A nanobody against a minor capsid protein from Staphylococcaceae

The surface this nanobody comes to cover is a patch of beta strands and neighboring loops on a minor capsid protein from Staphylococcaceae. Like many protein surfaces, it mixes oily side chains with polar and charged ones. The structures and outcomes described here are a structural model's predictions, plausible but untested by experiment.

The target sequence, which may be one domain of the protein: MIEDNLRLILIDNIDADMTWSVNHSTLKDDSVTVYNSGGDKPSSYEGVFESPQYQVIVKSSNYDKATDIANKIYHLLHKFSNERITVDYDTVQVDYKIYLITALHTPLLLGVNNDDVMEYSLNFKAEILKLSERLK

The starting nanobody: QVQLVESGGGLVQAGGSLRLSCAASGYTFSITSVGWYRQAPGKERELVAGIFIESGNTYYADSVKGRFTISRDNAKNTVYLQMNSLKPEDTAVYYCAATVSGGGSTIYWGQGTQVTVSS

Predicted starting complex, target first:
Amino acid sequence: MIEDNLRLILIDNIDADMTWSVNHSTLKDDSVTVYNSGGDKPSSYEGVFESPQYQVIVKSSNYDKATDIANKIYHLLHKFSNERITVDYDTVQVDYKIYLITALHTPLLLGVNNDDVMEYSLNFKAEILKLSERLK
Amino acid sequence: QVQLVESGGGLVQAGGSLRLSCAASGYTFSITSVGWYRQAPGKERELVAGIFIESGNTYYADSVKGRFTISRDNAKNTVYLQMNSLKPEDTAVYYCAATVSGGGSTIYWGQGTQVTVSS
């Protein structure tokens, strides 16, 4: 999944003691979750242009840490460009080129939940070209 | 719903030029990308050039780089493919295709326009 590659990019570039996950809710403190906000499936045609959206939720009971990580994610991904990735699906391997990732807004403070955990929402749009696919 | 209509195909001598047009109608503000594909007889359809509408980022297949230029006219909801220095190998049916926001991997195809390059 492309969102799993985004999670790996975040892990590789942000030095933080956080739980990093994709497409499922975590109730833990100190967590970052990447969600796919739109469909992202293989096509029968190579060279398909896609504009998927992703949401990143940052949670921490350390309010300064939540804010710092939210800002680091924003600055890392906003205008992130020209990256080739390989995504493994069950029966196929697909190569993509990420032309550009753009933040839809600056980090959005959702507030503090009942457990005193601060939450930020970040939303991104990507411009992605499917380069090739191969049977595994 | 989006409808695409290609035009500008025809017969041209090698070394010549053609400009293809892809006119979009319907729910056009949802279009996020437009691609030009071609299919020669007995071959699979291949992406030739593409453009992301919002950013203007473009792609060209290696076989057409430097010869073909994709562009758009937002006022007319039209995407163009300028094809210069045409070769017999460029002979194919050319299709425009569009993707839309919120549509997942759905691709809207035109009916195609024939380009024939004679030697």

Residues are numbered sequentially along each chain, without an antibody numbering scheme. CDR1, CDR2 and CDR3 are the nanobody's three binding loops. Each trial mutates the best design so far, called the incumbent, and is compared with it. The first incumbent is the starting nanobody, which the model cannot place on the target with confidence.

The first trial changes Thr32 to Val in CDR1 and Gly104 to Arg in CDR3. Neither old residue has a known partner on the target. By the model, the variant is less likely to bind, and it is dropped. Its position is also uncertain, so there are no contacts to explain the result.

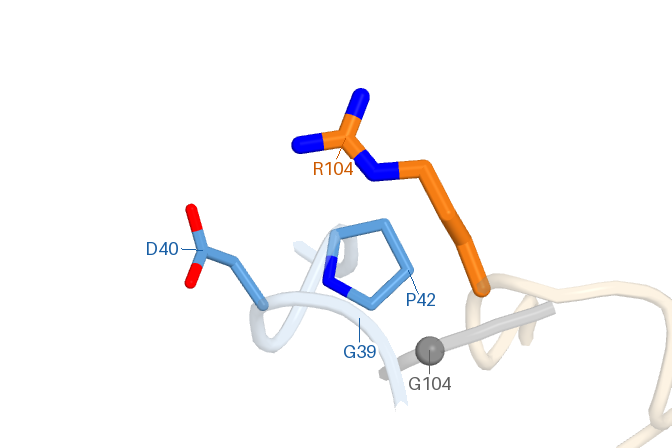
Gly104 to Arg near target Gly39, Asp40 and Pro42, with the old side chain gray, the new one orange and target residues blue. Only one of the repeated predictions is pictured each time, with dashes for its possible hydrogen bonds; the description keeps to bonds found in a majority of the models.

The next trial changes Ser55 to Met, trading a small hydroxyl in CDR2, with no established contact, for a long, oily side chain. Binding is predicted to be less likely. The nanobody still has no settled position, and Ser55 stays.

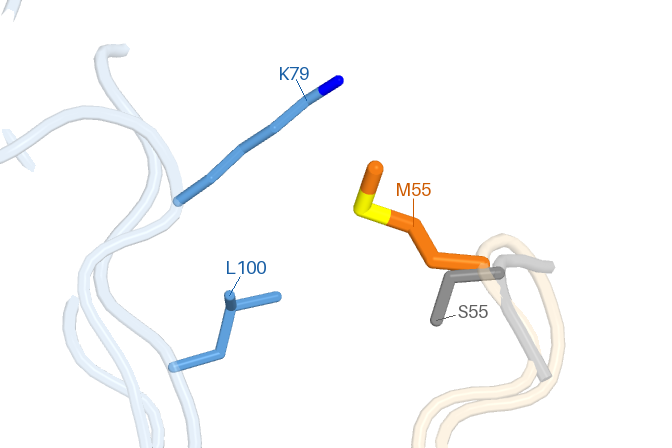
Ser55 to Met near target Lys79 and Leu100, with the old binder laid onto the new pose.

Asn57 to Leu in CDR2 comes with Ser101 to Thr in CDR3, both at positions without defined contacts. The model finds this pair less likely to bind, and it is set aside. With no dependable structure, little can be said about either mutation.

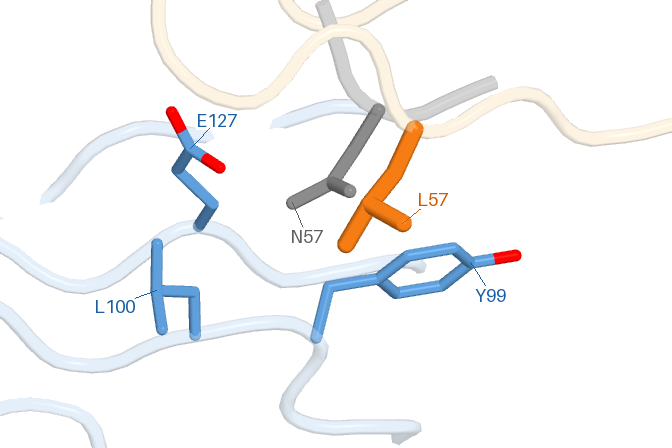
Asn57 to Leu near target Tyr99, Leu100 and Glu127.

Gly50 to Tyr adds a large ring to CDR2, while Ser105 to Asn puts an amide in CDR3. The old residues again have no known partners. The predicted chance of binding falls, and the starting design remains the incumbent. No reliable interface appears to offer a reason.

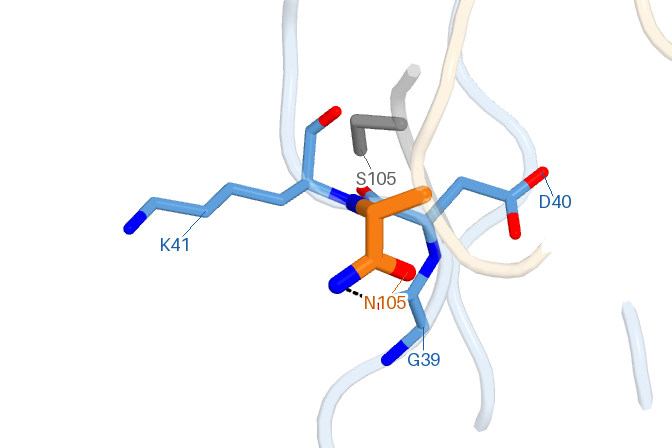
Ser105 to Asn near target Gly39, Asp40 and Lys41, with the old binder laid onto the new pose.

Another trial enlarges a still unplaced residue in each loop: Ser33 to Lys, Phe52 to Tyr and Ser105 to Phe. The result is less likely to bind, by the model, and is discarded. Its placement is too doubtful to single out a cause.

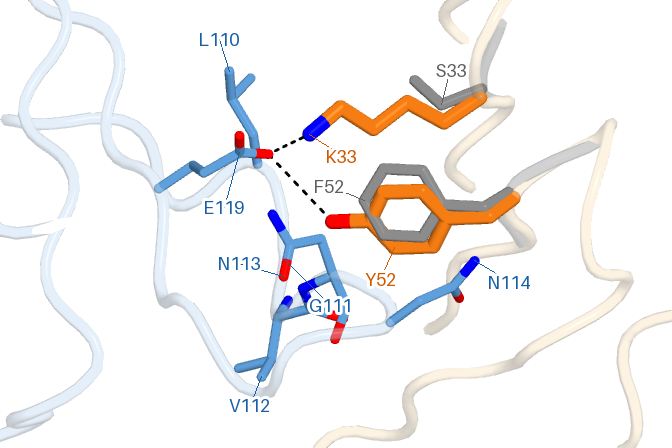
Phe52 to Tyr and Ser33 to Lys near target Leu110, Gly111, Val112, Asn113, Asn114 and Glu119, with the old binder laid onto the new pose.

Ser33 to Ala, Asn57 to Leu and Ser105 to Thr follow, again one per loop and with no prior contacts to go on. The model rates this design more likely to bind, and it becomes the incumbent with all three mutations. The nanobody now has a credible position: Ala33 rests against target Phe49, Leu57 against target Tyr99 and Thr105 against target Pro42. Each new side chain is less polar than the old, which plausibly suits these ring-bearing partners. The credit is shared, and Leu57 has already appeared in a variant that did not settle.

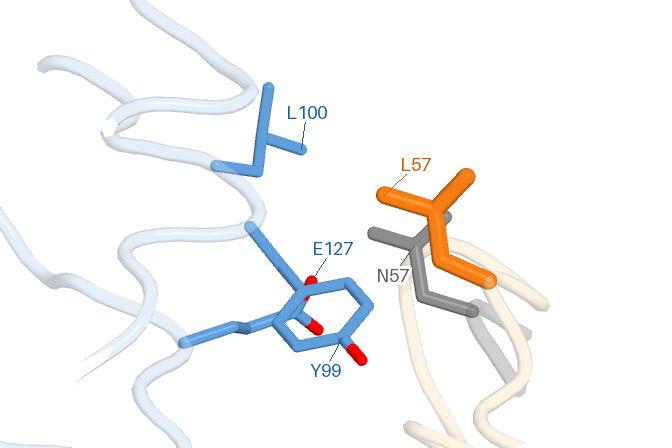
Asn57 to Leu beside target Tyr99, Leu100 and Glu127.

Thr99 to Ser removes a methyl group from a CDR3 residue that lies against target Phe49. Binding becomes more likely in the model, and Ser99 is carried forward. The serine makes a hydrogen bond to the backbone of Phe49. Because this is a lone mutation, the gain belongs to it; the smaller side chain probably lets the hydroxyl approach the target strand at a better angle.

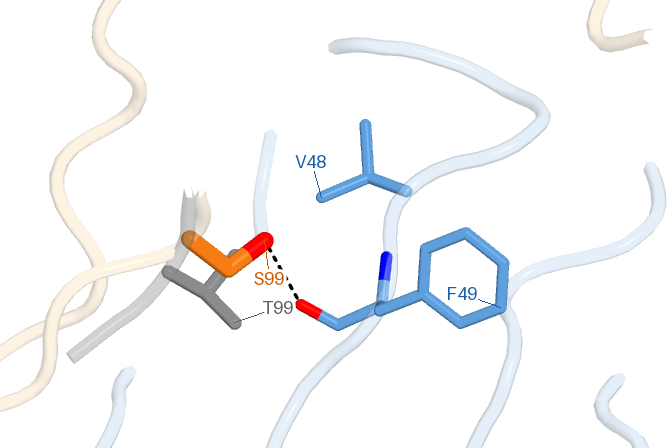
Thr99 to Ser beside target Val48 and Phe49.

The next trial pairs Thr32 to Val with Glu54 to Ser in CDR2. Thr32 touches target Ser51, and Glu54 forms a salt bridge with target Lys125. The pair is more likely to bind, by the model, and both mutations are kept. Val32 still touches Ser51, Ser54 hydrogen bonds to Lys125, and the nanobody's Thr105 gains contact with target Glu50. Giving up a salt bridge may cost little here because target Glu127 is also nearby and could repel a glutamate, though the valine may contribute too.

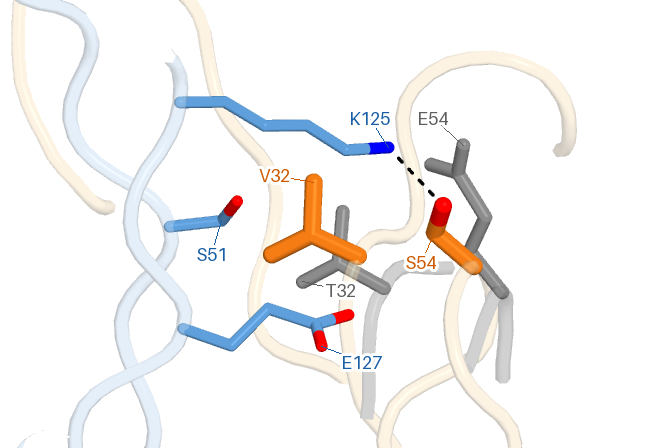
Glu54 to Ser and Thr32 to Val with target Ser51, Lys125 and Glu127.

Ser101 to Thr and Gly102 to Val alter adjacent CDR3 residues, neither of which has a consistent contact with the target. The model again makes binding more likely, and this design takes over as incumbent. Thr101 nestles against target Ser51 and hydrogen bonds to its backbone, while Val102 only grazes target Gly38. The contacts point toward the threonine, but both side chains branch close to the backbone and may help steady the loop.

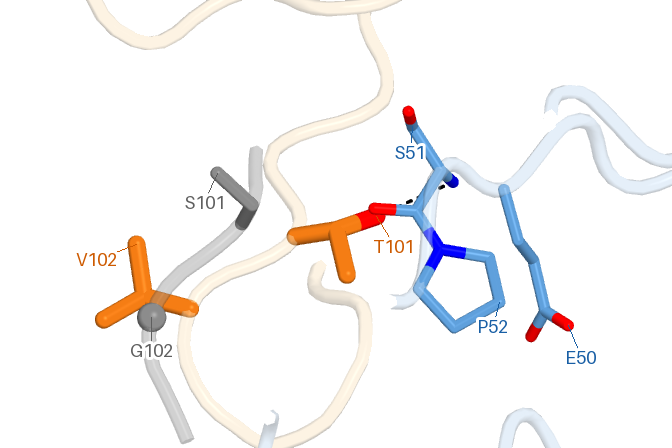
Ser101 to Thr and Gly102 to Val with target Glu50, Ser51 and Pro52.

Ser54 to Leu and Thr105 to Ile replace two hydroxyl-bearing residues with larger, oily ones. Ser54 hydrogen bonds to target Lys125, and Thr105 sits against target Glu50. This variant is predicted to be less likely to bind and is dropped. Leu54 leans on Lys125 and bonds through its backbone to target Glu127, while Ile105 touches target Ser43 and Glu50. Meanwhile the unchanged Thr101 loses its hold on target Ser51, suggesting that the added bulk shifts CDR3.

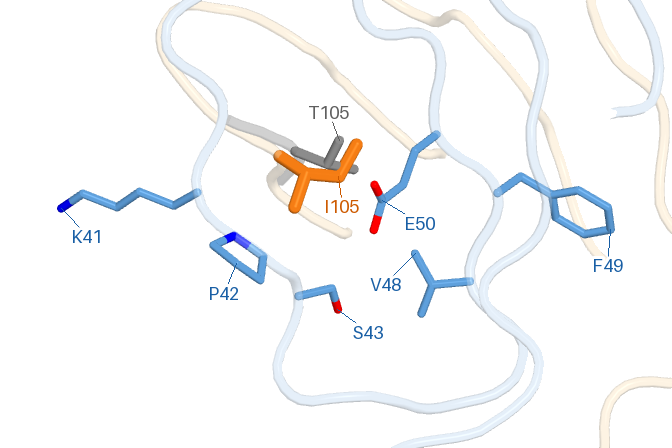
Thr105 to Ile with target Lys41, Pro42, Ser43, Val48, Phe49 and Glu50.

Gly35 to Met, Ser55 to Asn and Ser99 to Trp come next. Gly35, in CDR1, just brushes target Phe49; Ser55 hydrogen bonds to target Glu127 through both side chain and backbone; and Ser99 touches Phe49 and bonds to its backbone. By the model, the variant is far less likely to bind, and the incumbent stands. The nanobody can no longer be placed reliably. Methionine and tryptophan probably crowd the space around Phe49, although the change at 55 could also matter.

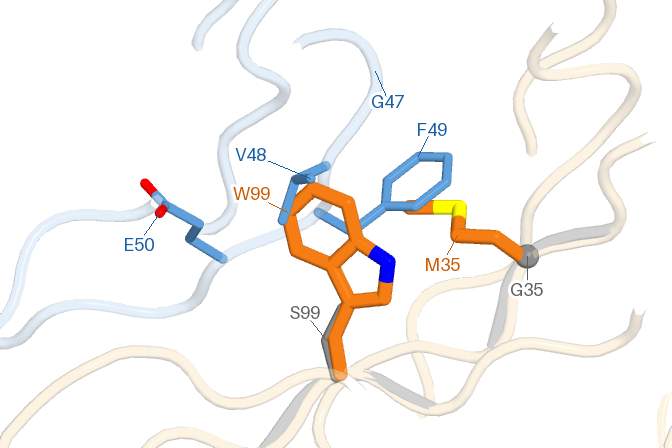
Ser99 to Trp and Gly35 to Met near target Gly47, Val48, Phe49 and Glu50, with the variant laid onto the earlier design's pose.

Val32 to Thr and Leu57 to Asn restore two starting residues, alongside Ile107 to Val in CDR3. Val32 contacts target Ser51, Leu57 lies across target Tyr99 and Leu100, and Ile107 meets target Val48. The modelled likelihood of binding goes down, so none is kept. Thr32 adds a hydrogen bond to Ser51 and Asn57 adds one to target Glu127, but Asn57 loses Leu100 and Val107 hardly reaches Val48. The new bonds, which compete with water, apparently do not repay the lost hydrophobic contact.

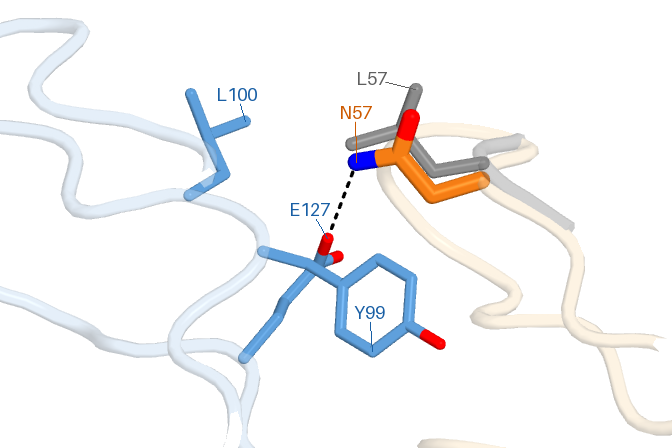
Leu57 to Asn with target Tyr99, Leu100 and Glu127.

Ser99 to Asn and Thr101 to Val change residues that hydrogen bond to the target backbone, at Phe49 and Ser51 respectively. Binding is far less likely according to the model, and the variant, which has no dependable position, is discarded. Valine has threonine's shape without its hydroxyl, and asparagine reaches farther than serine. Both bonds may therefore be disrupted at once, though the trial cannot separate the two effects.

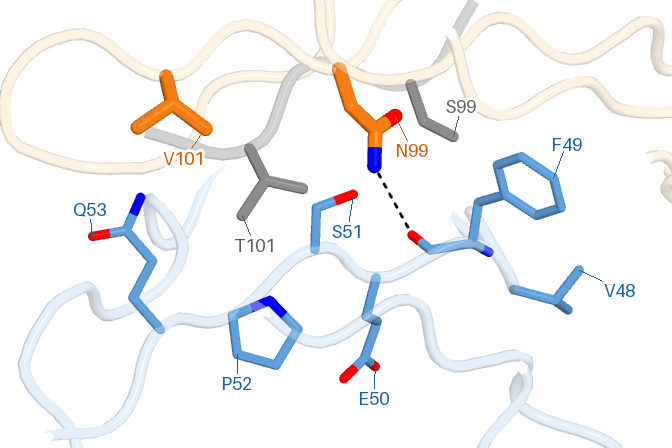
Ser99 to Asn and Thr101 to Val with target Val48, Phe49, Glu50, Ser51, Pro52 and Gln53.

Val32 to Pro puts a rigid ring in CDR1 where valine touches target Ser51. The model judges it less likely to bind, and Val32 stays. Pro32 keeps the contact, and the nanobody's Thr101 even gains one with target Pro52. The contacts do not explain the decline; proline may strain the loop.

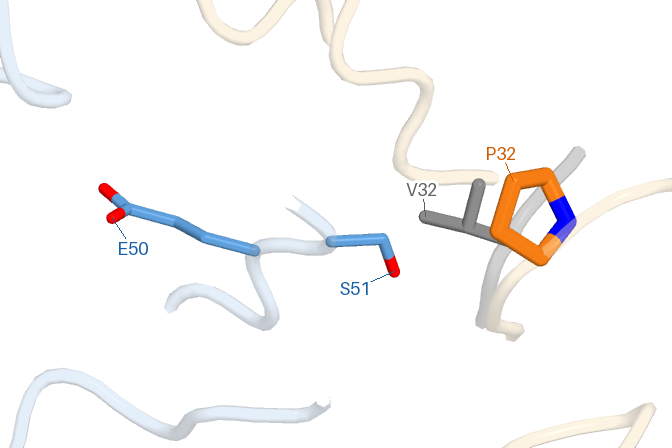
Val32 to Pro beside target Glu50 and Ser51.

Ser54 to Gly is tried with Thr101 to Asp. The serine bonds to target Lys125, and the threonine to the backbone of target Ser51. Together they are less likely to bind, by the model, and are dropped. Gly54 loses the lysine bond and only skims target Glu127, while Asp101 preserves the contacts with Ser51. The missing bond could be responsible, as could a new negative charge near target Glu50.

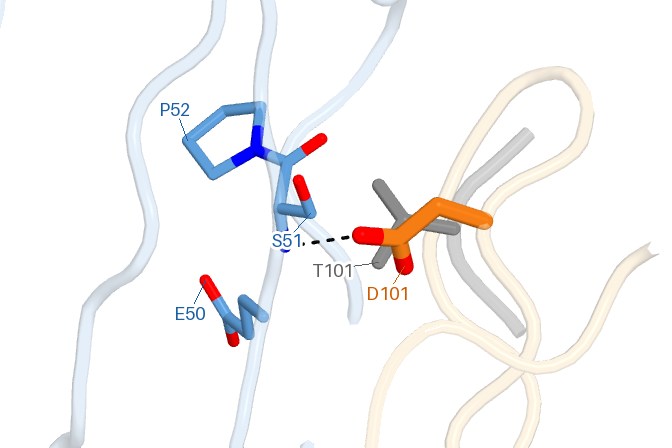
Thr101 to Asp with target Glu50, Ser51 and Pro52.

Thr58 to Ile in CDR2 accompanies Thr101 to Ala. Thr58 has only a glancing contact with target Tyr99, whereas Thr101 touches and hydrogen bonds to target Ser51. The prediction is that binding is less likely, so the incumbent holds. Ile58 remains just as peripheral, and Ala101 has no lasting contact, which makes the lost hold on Ser51 the likelier cause.

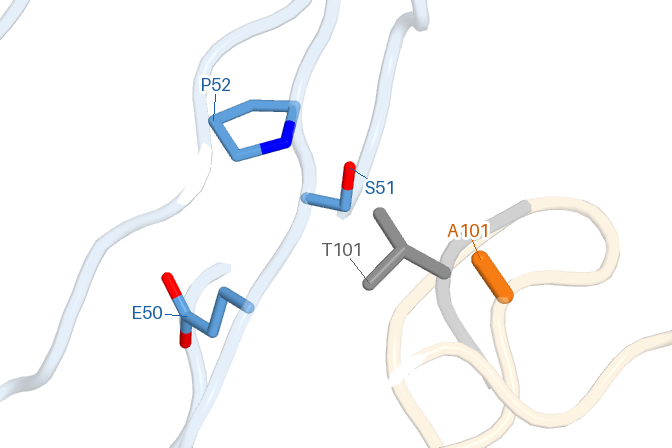
Thr101 to Ala with target Glu50, Ser51 and Pro52.

Leu57 to Ile moves the branch point of the side chain covering target Tyr99 and Leu100. The model finds it about as likely to bind as the incumbent, which keeps its place. Ile57 touches the same residues, so this spot seems to accept either hydrophobic shape.

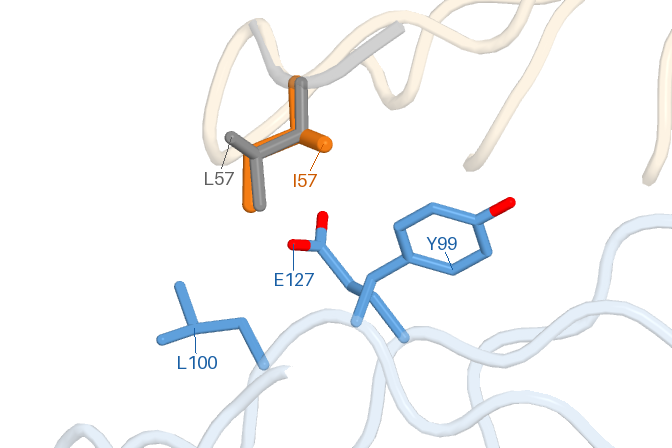
Leu57 to Ile with target Tyr99, Leu100 and Glu127.

Phe52 to Leu replaces a CDR2 ring that lies among target Phe49, Tyr99, Glu127 and Ile128. By the model, this single mutation leaves the nanobody far less likely to bind, and it is rejected. The design loses its well-defined position. Leucine is oily too, but probably lacks the breadth and flat face needed to span these residues.

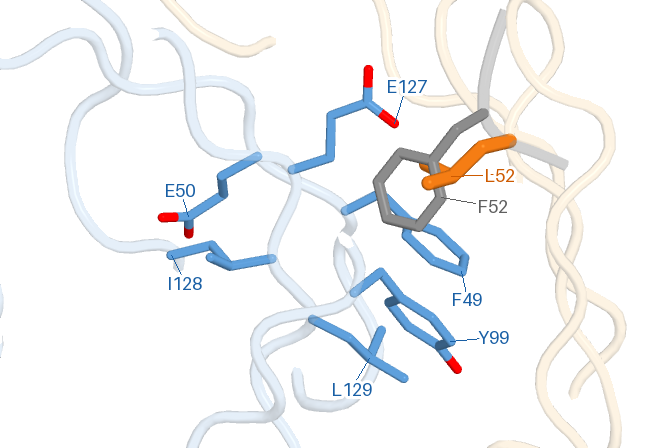
Phe52 to Leu with target Phe49, Glu50, Tyr99, Glu127, Ile128 and Leu129.

The best design overall is the incumbent established by Ser101 to Thr and Gly102 to Val. It also carries Val32, Ala33, Ser54, Leu57, Ser99 and Thr105. The model is confident of its interface and rates it far more likely to bind than the start.

The final nanobody: QVQLVESGGGLVQAGGSLRLSCAASGYTFSIVAVGWYRQAPGKERELVAGIFISSGLTYYADSVKGRFTISRDNAKNTVYLQMNSLKPEDTAVYYCAASVTVGGTTIYWGQGTQVTVSS

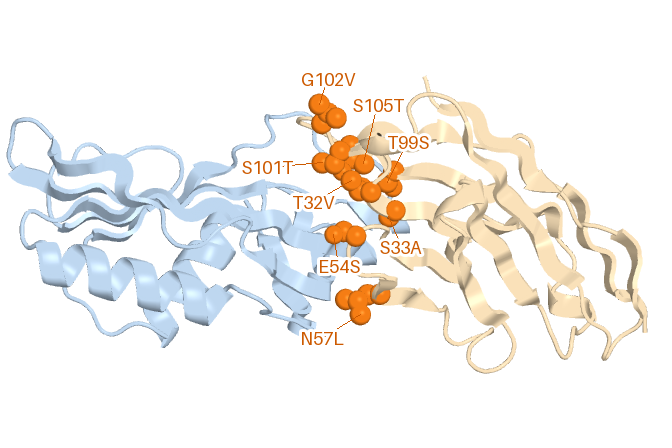
The whole final complex, with the target pale blue, the binder pale orange and side chains that differ from the start as orange spheres.

The predictions favor a binder that covers target Phe49 and its hydrophobic neighbors. The nanobody's aromatic Phe52 is central, with Ala33, Tyr59 and framework Leu47 also surrounding Phe49, and the latter two reaching target Leu129. Leucine or isoleucine at binder position 57 suits target Tyr99 and Leu100, while Ile107 covers target Val48.

Around this core, the model favors short polar side chains: binder Ser99 and Thr101 for the target backbone at Phe49 and Ser51, and binder Ser54 and Ser55 for target Lys125 and Glu127. The nanobody's framework Tyr37 and the backbone of its Gly103 add bonds to the target backbone at Gly47 and Gly38.

The predictions argue against leucine at binder position 52 and proline at 32. Less certainly, since these mutations came in groups, they also discourage bulk at 35, 54, 99 and 105, removing the hydroxyl at 101, and trading hydrophobic contact for extra hydrogen bonds.